Substitutions in a nanobody against Holliday junction resolvase

The target, Holliday junction resolvase: MANWRKRCKRLIKNQYNGPKLAGPFRVDVTFYLKAPQKVSKKPTERSKSDRVAEYKAFKNERLYVPKKPDLDNLEKSLYDSVSDAGNIWEDDNAVVEHTTRKFYSENPRIKIRIEEISDDS

The starting nanobody, numbered sequentially rather than by an antibody scheme: QVQLQESGGGLVQPGGSLRLSCSASGSLSSYSVVGWYRQALGKQRELVANISSSGSTKYIDSVKGRFTISRDNAKNMVYLQMNSLKPEDTAVYFCNAYNKTIDLDSGFNGYWGQGTQVTVSS

Structure prediction before any mutation:
Amino acid sequence: MANWRKRCKRLIKNQYNGPKLAGPFRVDVTFYLKAPQKVSKKPTERSKSDRVAEYKAFKNERLYVPKKPDLDNLEKSLYDSVSDAGNIWEDDNAVVEHTTRKFYSENPRIKIRIEEISDDS
Amino acid sequence: QVQLQESGGGLVQPGGSLRLSCSASGSLSSYSVVGWYRQALGKQRELVANISSSGSTKYIDSVKGRFTISRDNAKNMVYLQMNSLKPEDTAVYFCNAYNKTIDLDSGFNGYWGQGTQVTVSS
Repeated sequence: MANWRKRCKRLIKNQYNGPKLAGPFRVDVTFYLKAPQKVSKKPTERSKSDRVAEYKAFKNERLYVPKKPDLDNLEKSLYDSVSDAGNIWEDDNAVVEHTTRKFYSENPRIKIRIEEISDDS
Repeated sequence: QVQLQESGGGLVQPGGSLRLSCSASGSLSSYSVVGWYRQALGKQRELVANISSSGSTKYIDSVKGRFTISRDNAKNMVYLQMNSLKPEDTAVYFCNAYNKTIDLDSGFNGYWGQGTQVTVSS
């Protein structure tokens, strides 16, 4: 928890050099989390077809994490990190849409996409 | 990464005209918004005009009707035509490019040029 929050703040501060934006925003986040060995172990020839399918999903980074940490806690920590960095938005109250998911991965990371929604009025 | 370079600034009398140009080392069509900002002595940098990849433009009120932003994707250029210049338009003008979709795992998400001075004085 604390380690990835520190990564979020560092990522945000280092990766954005544009103007500070007023929003509104759509946010799309994917948390890629380390898999336990029962997920990450390569199947054998004796493995059932469900286990083989699960491993394939894991290798493709499409196997969901149905365990701790809670997705809403991860999101709150991320939004707090963006606000604390201060280079993209002033306050997360400008976020009007969000989508978040968590998958097991061999390469733990956070993929963050922030879109300023066009005002065509 | 991209490098932006402004040109076309200079000294002009009130009522005169200048055309600013901004060239990019990479494709400007890769950015959803390209625009011009200005910073007068002792003031904060402010938006002047921007243009989206679809061609939609926005201007601050003080320049509407006098300034025109345009882009030429074939030449990888964006322009600011400045007519009826006033002493209040005196500033360093900066080109900027950024994407409205910020992908924080892929590198730098915004670029500025070094600026070109515009001075409107009799």

All structures and binding outcomes here are computed predictions, and none has been measured.

1. Modeling suggests that with S52W/Y98R the binder gains affinity. In CDR3, Arg98 keeps the tyrosine's packing against the target's Pro19 and Leu21 and adds a salt bridge to Glu116. In CDR2, Trp52 rests on the target's Ser118, where serine had no steady contact. Either could be responsible, and both enter the template, the best design so far.

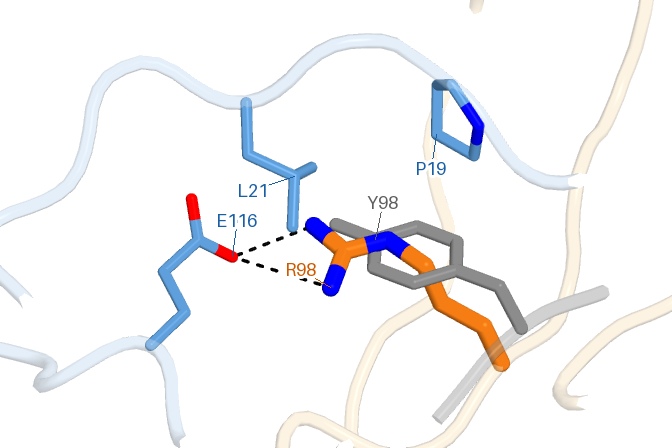
Y98R beside the target's Pro19, Leu21 and Glu116, with the old side chain in gray, the new one in orange and target residues in blue. Here and below, any dashes link polar atoms that lie close in one sampled model; only those that persist from model to model count as bonds in the text.

2. The S56K/D105W change decreases predicted affinity. Lys56 trades serine's hydrogen bond to the target's Asp120 for a salt bridge to Asp119. Trp105 spreads across the target's Lys111, Ile112 and Arg113, where aspartate met only Lys111. Removing an acid from this basic stretch may be costly, but the two effects cannot be separated. The template stands.

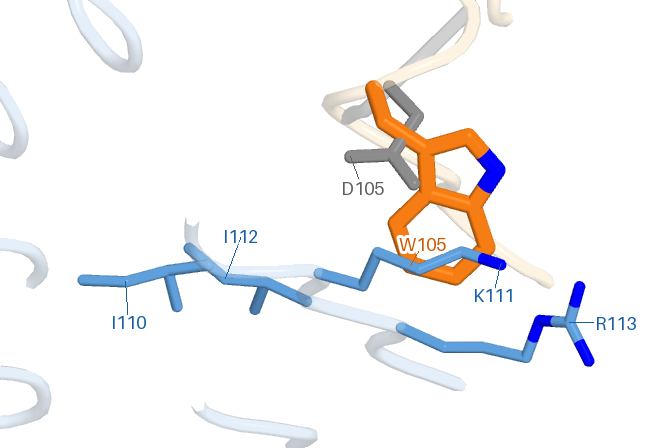
D105W with the target's Ile110, Lys111, Ile112 and Arg113.

3. What I102F does to predicted binding is improve it. Like isoleucine, this CDR3 phenylalanine hydrogen-bonds backbone to backbone with the target's Ile114 and packs against Tyr16 and Ile114, but it also reaches Leu21. The ring probably fills this hydrophobic patch more completely. Phe102 joins the template.

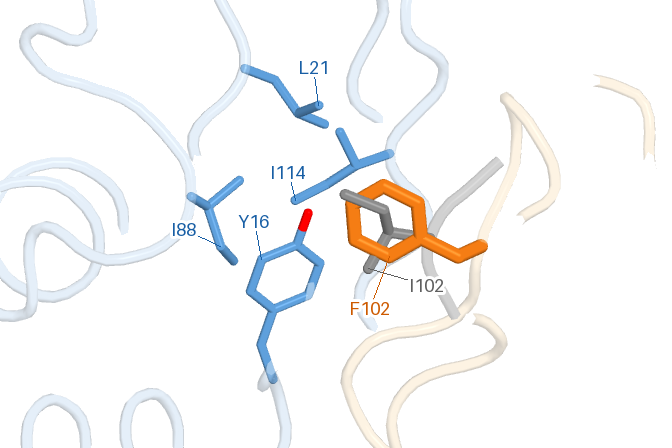
I102F among the target's Tyr16, Leu21, Ile88 and Ile114.

4. For S54Y/N96Y, predicted affinity is sharply down, and the complex cannot be modeled with confidence. In the template, Ser54 only grazes the target's Asp120, while Asn96 sits against Pro19. A bulky ring may not fit at one of these sites, though there is no dependable structure to say which. Neither is kept.

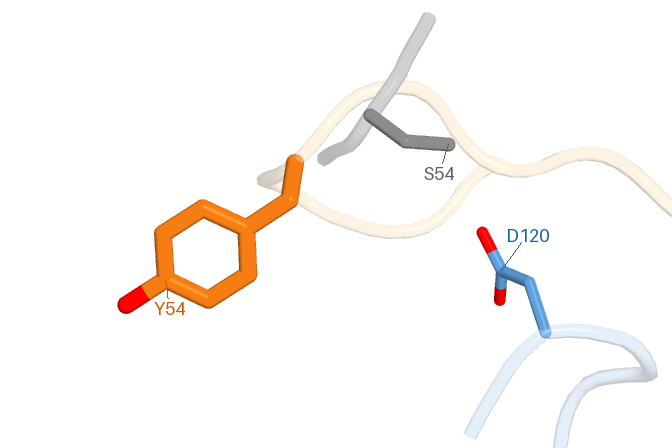
S54Y near the target's Asp120.

5. If the binder takes W52K, its complex is expected to form less readily. Trp52 brushes the target's Ser118 and Asp120, whereas lysine brushes only Asp120 and makes no salt bridge. The binder's Asn96 also loses touch with the target's Pro19. Such faint contacts explain little, and Trp52 stays.

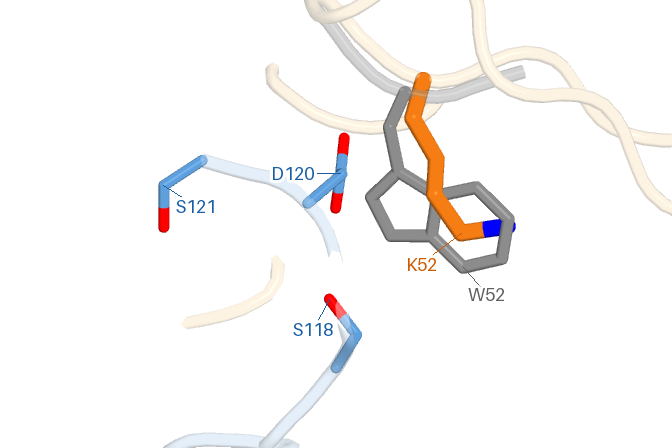
W52K with the target's Ser118, Asp120 and Ser121.

6. Of the template and the K100R/F108G variant, the better predicted binder is the template. Arg100 preserves the backbone hydrogen bond and packing with the target's Glu116 but drops lysine's hydrogen bond to Ser121. Gly108 keeps a backbone bond to the target's Gln15 but has no ring to lay against Tyr16 and Asn17. Either loss could matter, and both substitutions are discarded.

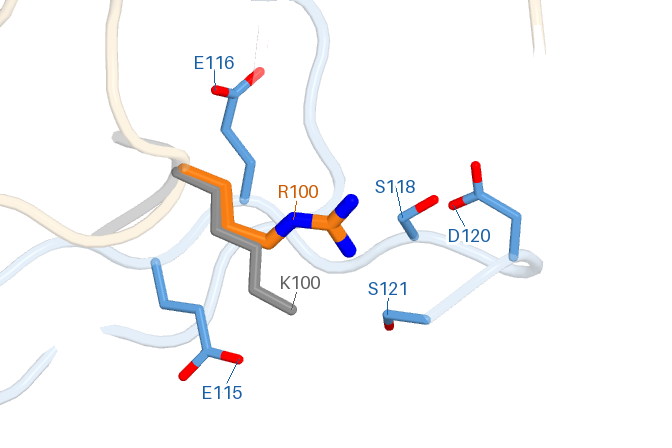
K100R with the target's Glu115, Glu116, Ser118, Asp120 and Ser121.

7. Modeling suggests that S56V raises affinity. Valine packs against the target's Asp120 instead of hydrogen-bonding to it, hardly an obvious advantage. The benefit may be indirect: the binder's Trp52 now lies against the target's Glu116, and its Gly110 gains a backbone hydrogen bond to Asn17, although its Phe108 loosens its hold. Val56 is carried forward.

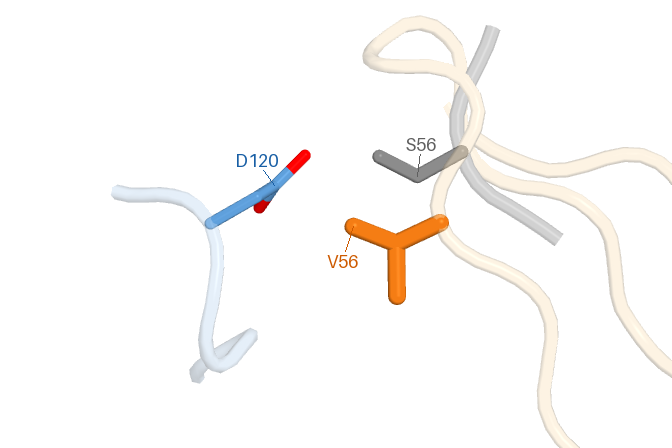
S56V next to the target's Asp120.

8. The G107N change lowers predicted affinity. Gly107, in CDR3, shares a backbone hydrogen bond with the target's Asn17. Asparagine loses that bond and merely skims Gln15, and the binder's Trp52 comes off the target's Glu116. This polar side chain seems to disturb the loop while offering little in return, so the template is unchanged.

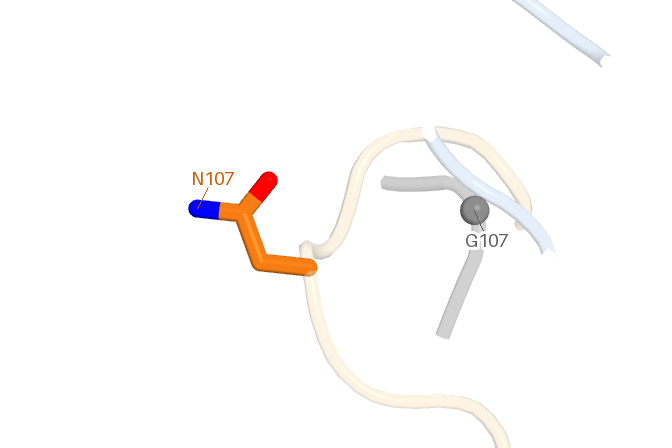
G107N, with the old binder laid onto the new pose and no target residue close enough to draw.

9. What F108L/G110A does to predicted binding is essentially nothing. Phe108 had only a glancing contact with the target's Asn17, and leucine finds no steady partner. Ala110 retains glycine's backbone hydrogen bond to Asn17, so a methyl group appears to be tolerated. With no gain, the template stays.

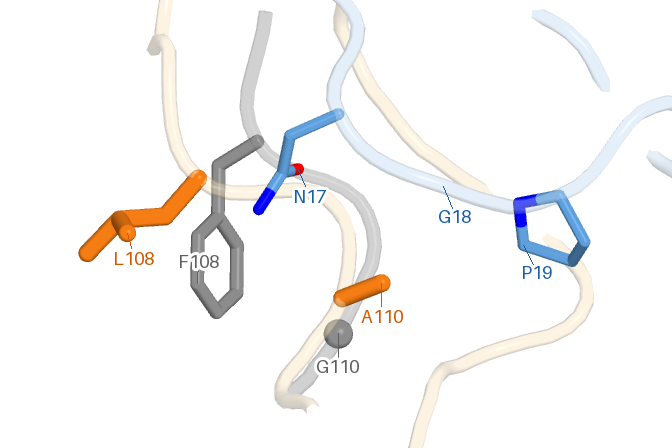
F108L/G110A with the target's Asn17, Gly18 and Pro19.

10. For F108L alone, predicted affinity is down. Leucine packs against the target's Gln15 in place of the ring's faint contact with Asn17, and the binder's Gly110 loses its hydrogen bond to Asn17, though other contacts appear. That bond survived in trial 9, so Ala110 may have compensated by steadying the loop. Phe108 remains.

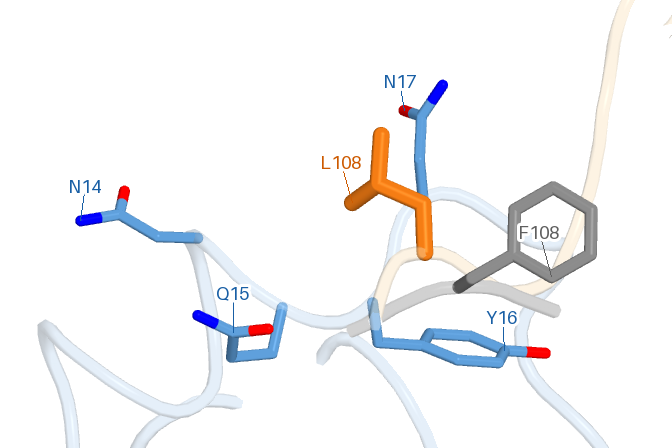
F108L with the target's Asn14, Gln15, Tyr16 and Asn17.

11. If the binder takes F102S/L104Y, the complex is expected to form far less readily, and no reliable binding mode emerges. The template's Phe102 and Leu104 together cover the target's Tyr16, Leu21, Ile88, Ile112 and Ile114, and both bond to its strand backbone. Serine probably leaves a hydrophobic gap, tyrosine may crowd the leucine's site, or both. The pair is dropped.

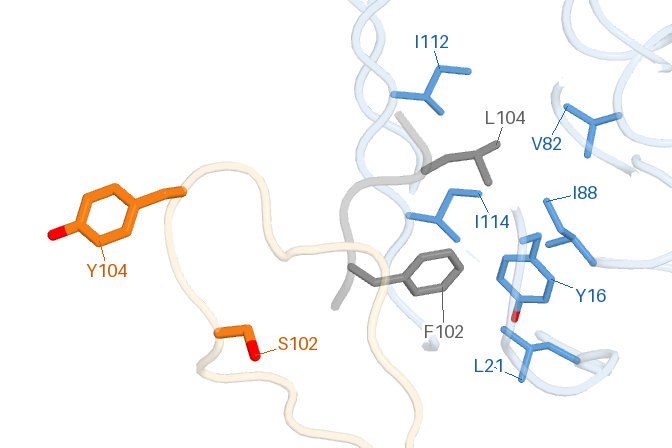
F102S/L104Y, laid onto the earlier design's pose, with the target's Tyr16, Leu21, Val82, Ile88, Ile112 and Ile114.

12. Between the template and F102L/F108L, the template is the better predicted binder by a wide margin. Leu102 touches the same target residues as phenylalanine, and Leu108 has no steady contact. Elsewhere the binder loses the Asp103 salt bridge to the target's Arg113, the Gly110 bond to Asn17 and the Trp52 packing on Glu116. F108L alone cost less, which suggests, as trial 3 did, that position 102 prefers a ring. Both phenylalanines stay.

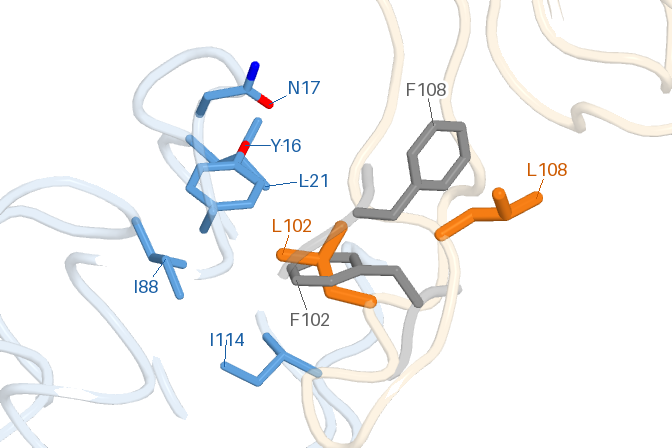
F102L/F108L with the target's Tyr16, Asn17, Leu21, Ile88 and Ile114.

13. Modeling suggests that with T101H/G107F the binder gains affinity. His101 keeps threonine's packing against the target's Arg113 and adds packing and a hydrogen bond with Glu115. Phe107 holds the backbone bond to the target's Asn17, which asparagine lost, and lays its ring on Leu11, Ile12 and Gln15 of a helix. Both additions look useful, though their shares are unknown, and both enter the template.

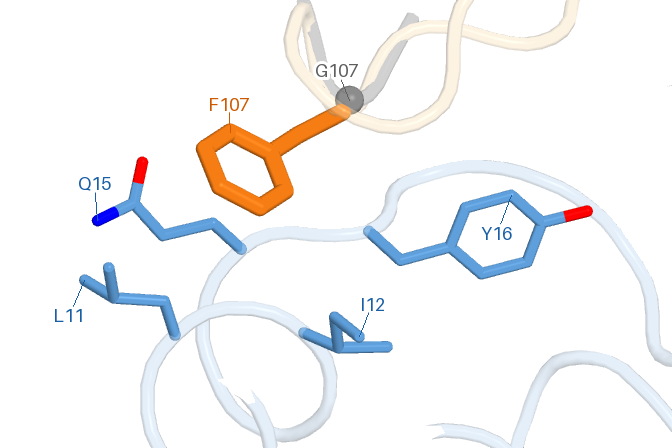
G107F with the target's Leu11, Ile12, Gln15 and Tyr16.

14. The F107E change greatly decreases predicted affinity, leaving no trustworthy model of the complex. It replaces the ring covering the target's Leu11 and Ile12 with a carboxylate, which is probably a poor match for that oily surface. As with asparagine, a polar side chain fares badly here. Phe107 is retained.

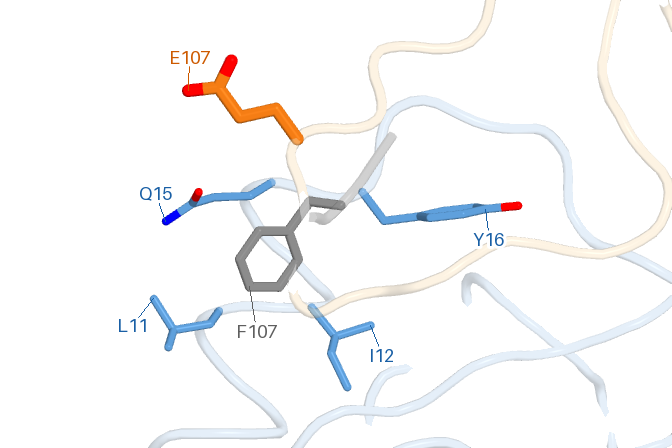
F107E, laid onto the earlier design's pose, with the target's Leu11, Ile12, Gln15 and Tyr16.

15. The effect of D105E on predicted binding is negligible. Like aspartate, glutamate packs against the target's Lys111 and hydrogen-bonds to the backbone of Ile112. The charge is the same and the extra length seems to be accommodated, so the template keeps Asp105.

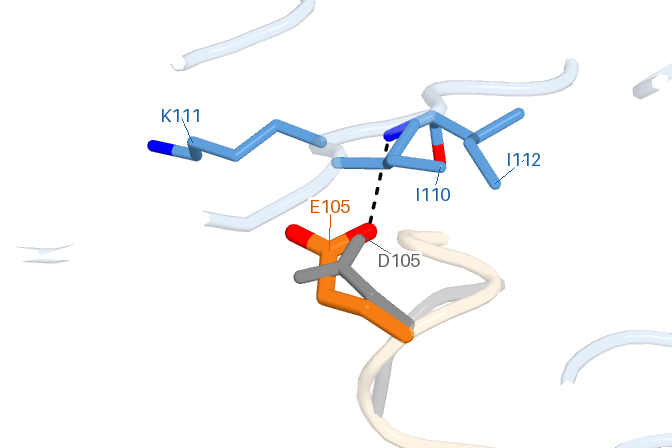
D105E with the target's Ile110, Lys111 and Ile112.

The best design comes from trial 13 and carries S52W/S56V/Y98R/T101H/I102F/G107F. Its interface is modeled with confidence, and it is predicted to bind far better than the starting nanobody.

Its sequence: QVQLQESGGGLVQPGGSLRLSCSASGSLSSYSVVGWYRQALGKQRELVANIWSSGVTKYIDSVKGRFTISRDNAKNMVYLQMNSLKPEDTAVYFCNARNKHFDLDSFFNGYWGQGTQVTVSS

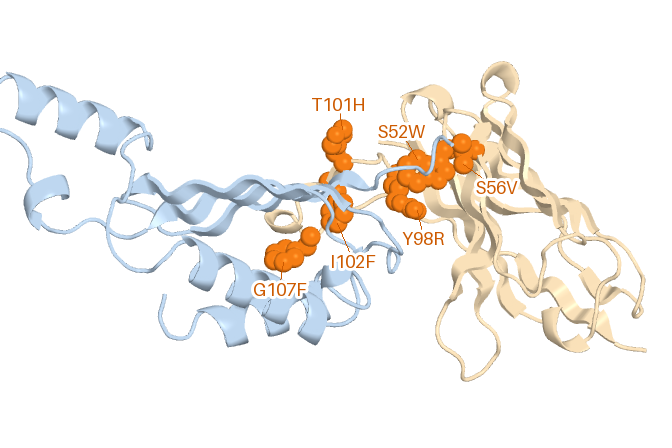
The whole final complex, with the target in pale blue, the binder in pale orange and the side chains that differ from the start as orange spheres.

The predictions favor a CDR3 that pairs with the target's strand, through backbone bonds from binder positions 100, 102 and 104 to Glu116, Ile114 and Ile112. Hydrophobic side chains fill the space between that strand and the neighboring helix and loop: phenylalanine at 102 against the target's Tyr16, Leu21 and Ile114, leucine at 104 against Ile12, Ile88 and Ile112, and phenylalanine at 107 against Leu11 and Ile12.

Around this core, the favored design complements the strand's charges. The binder's Arg98 meets the target's Glu116, its Lys100 and His101 meet Glu115, its Asp103 meets Arg113, and either acid serves at 105 beside Lys111. At the edges, the models prefer tryptophan to lysine at 52, valine to serine at 56, and phenylalanine to leucine at 108. Binder residues 109, 110 and 112 hydrogen-bond to the target's Asn17.

The predictions argue against polar or acidic side chains at 107 and against giving up the ring at 102. Tyrosine at 54, 96 or 104 and tryptophan at 105 also deserve caution, though each was tried only alongside another substitution.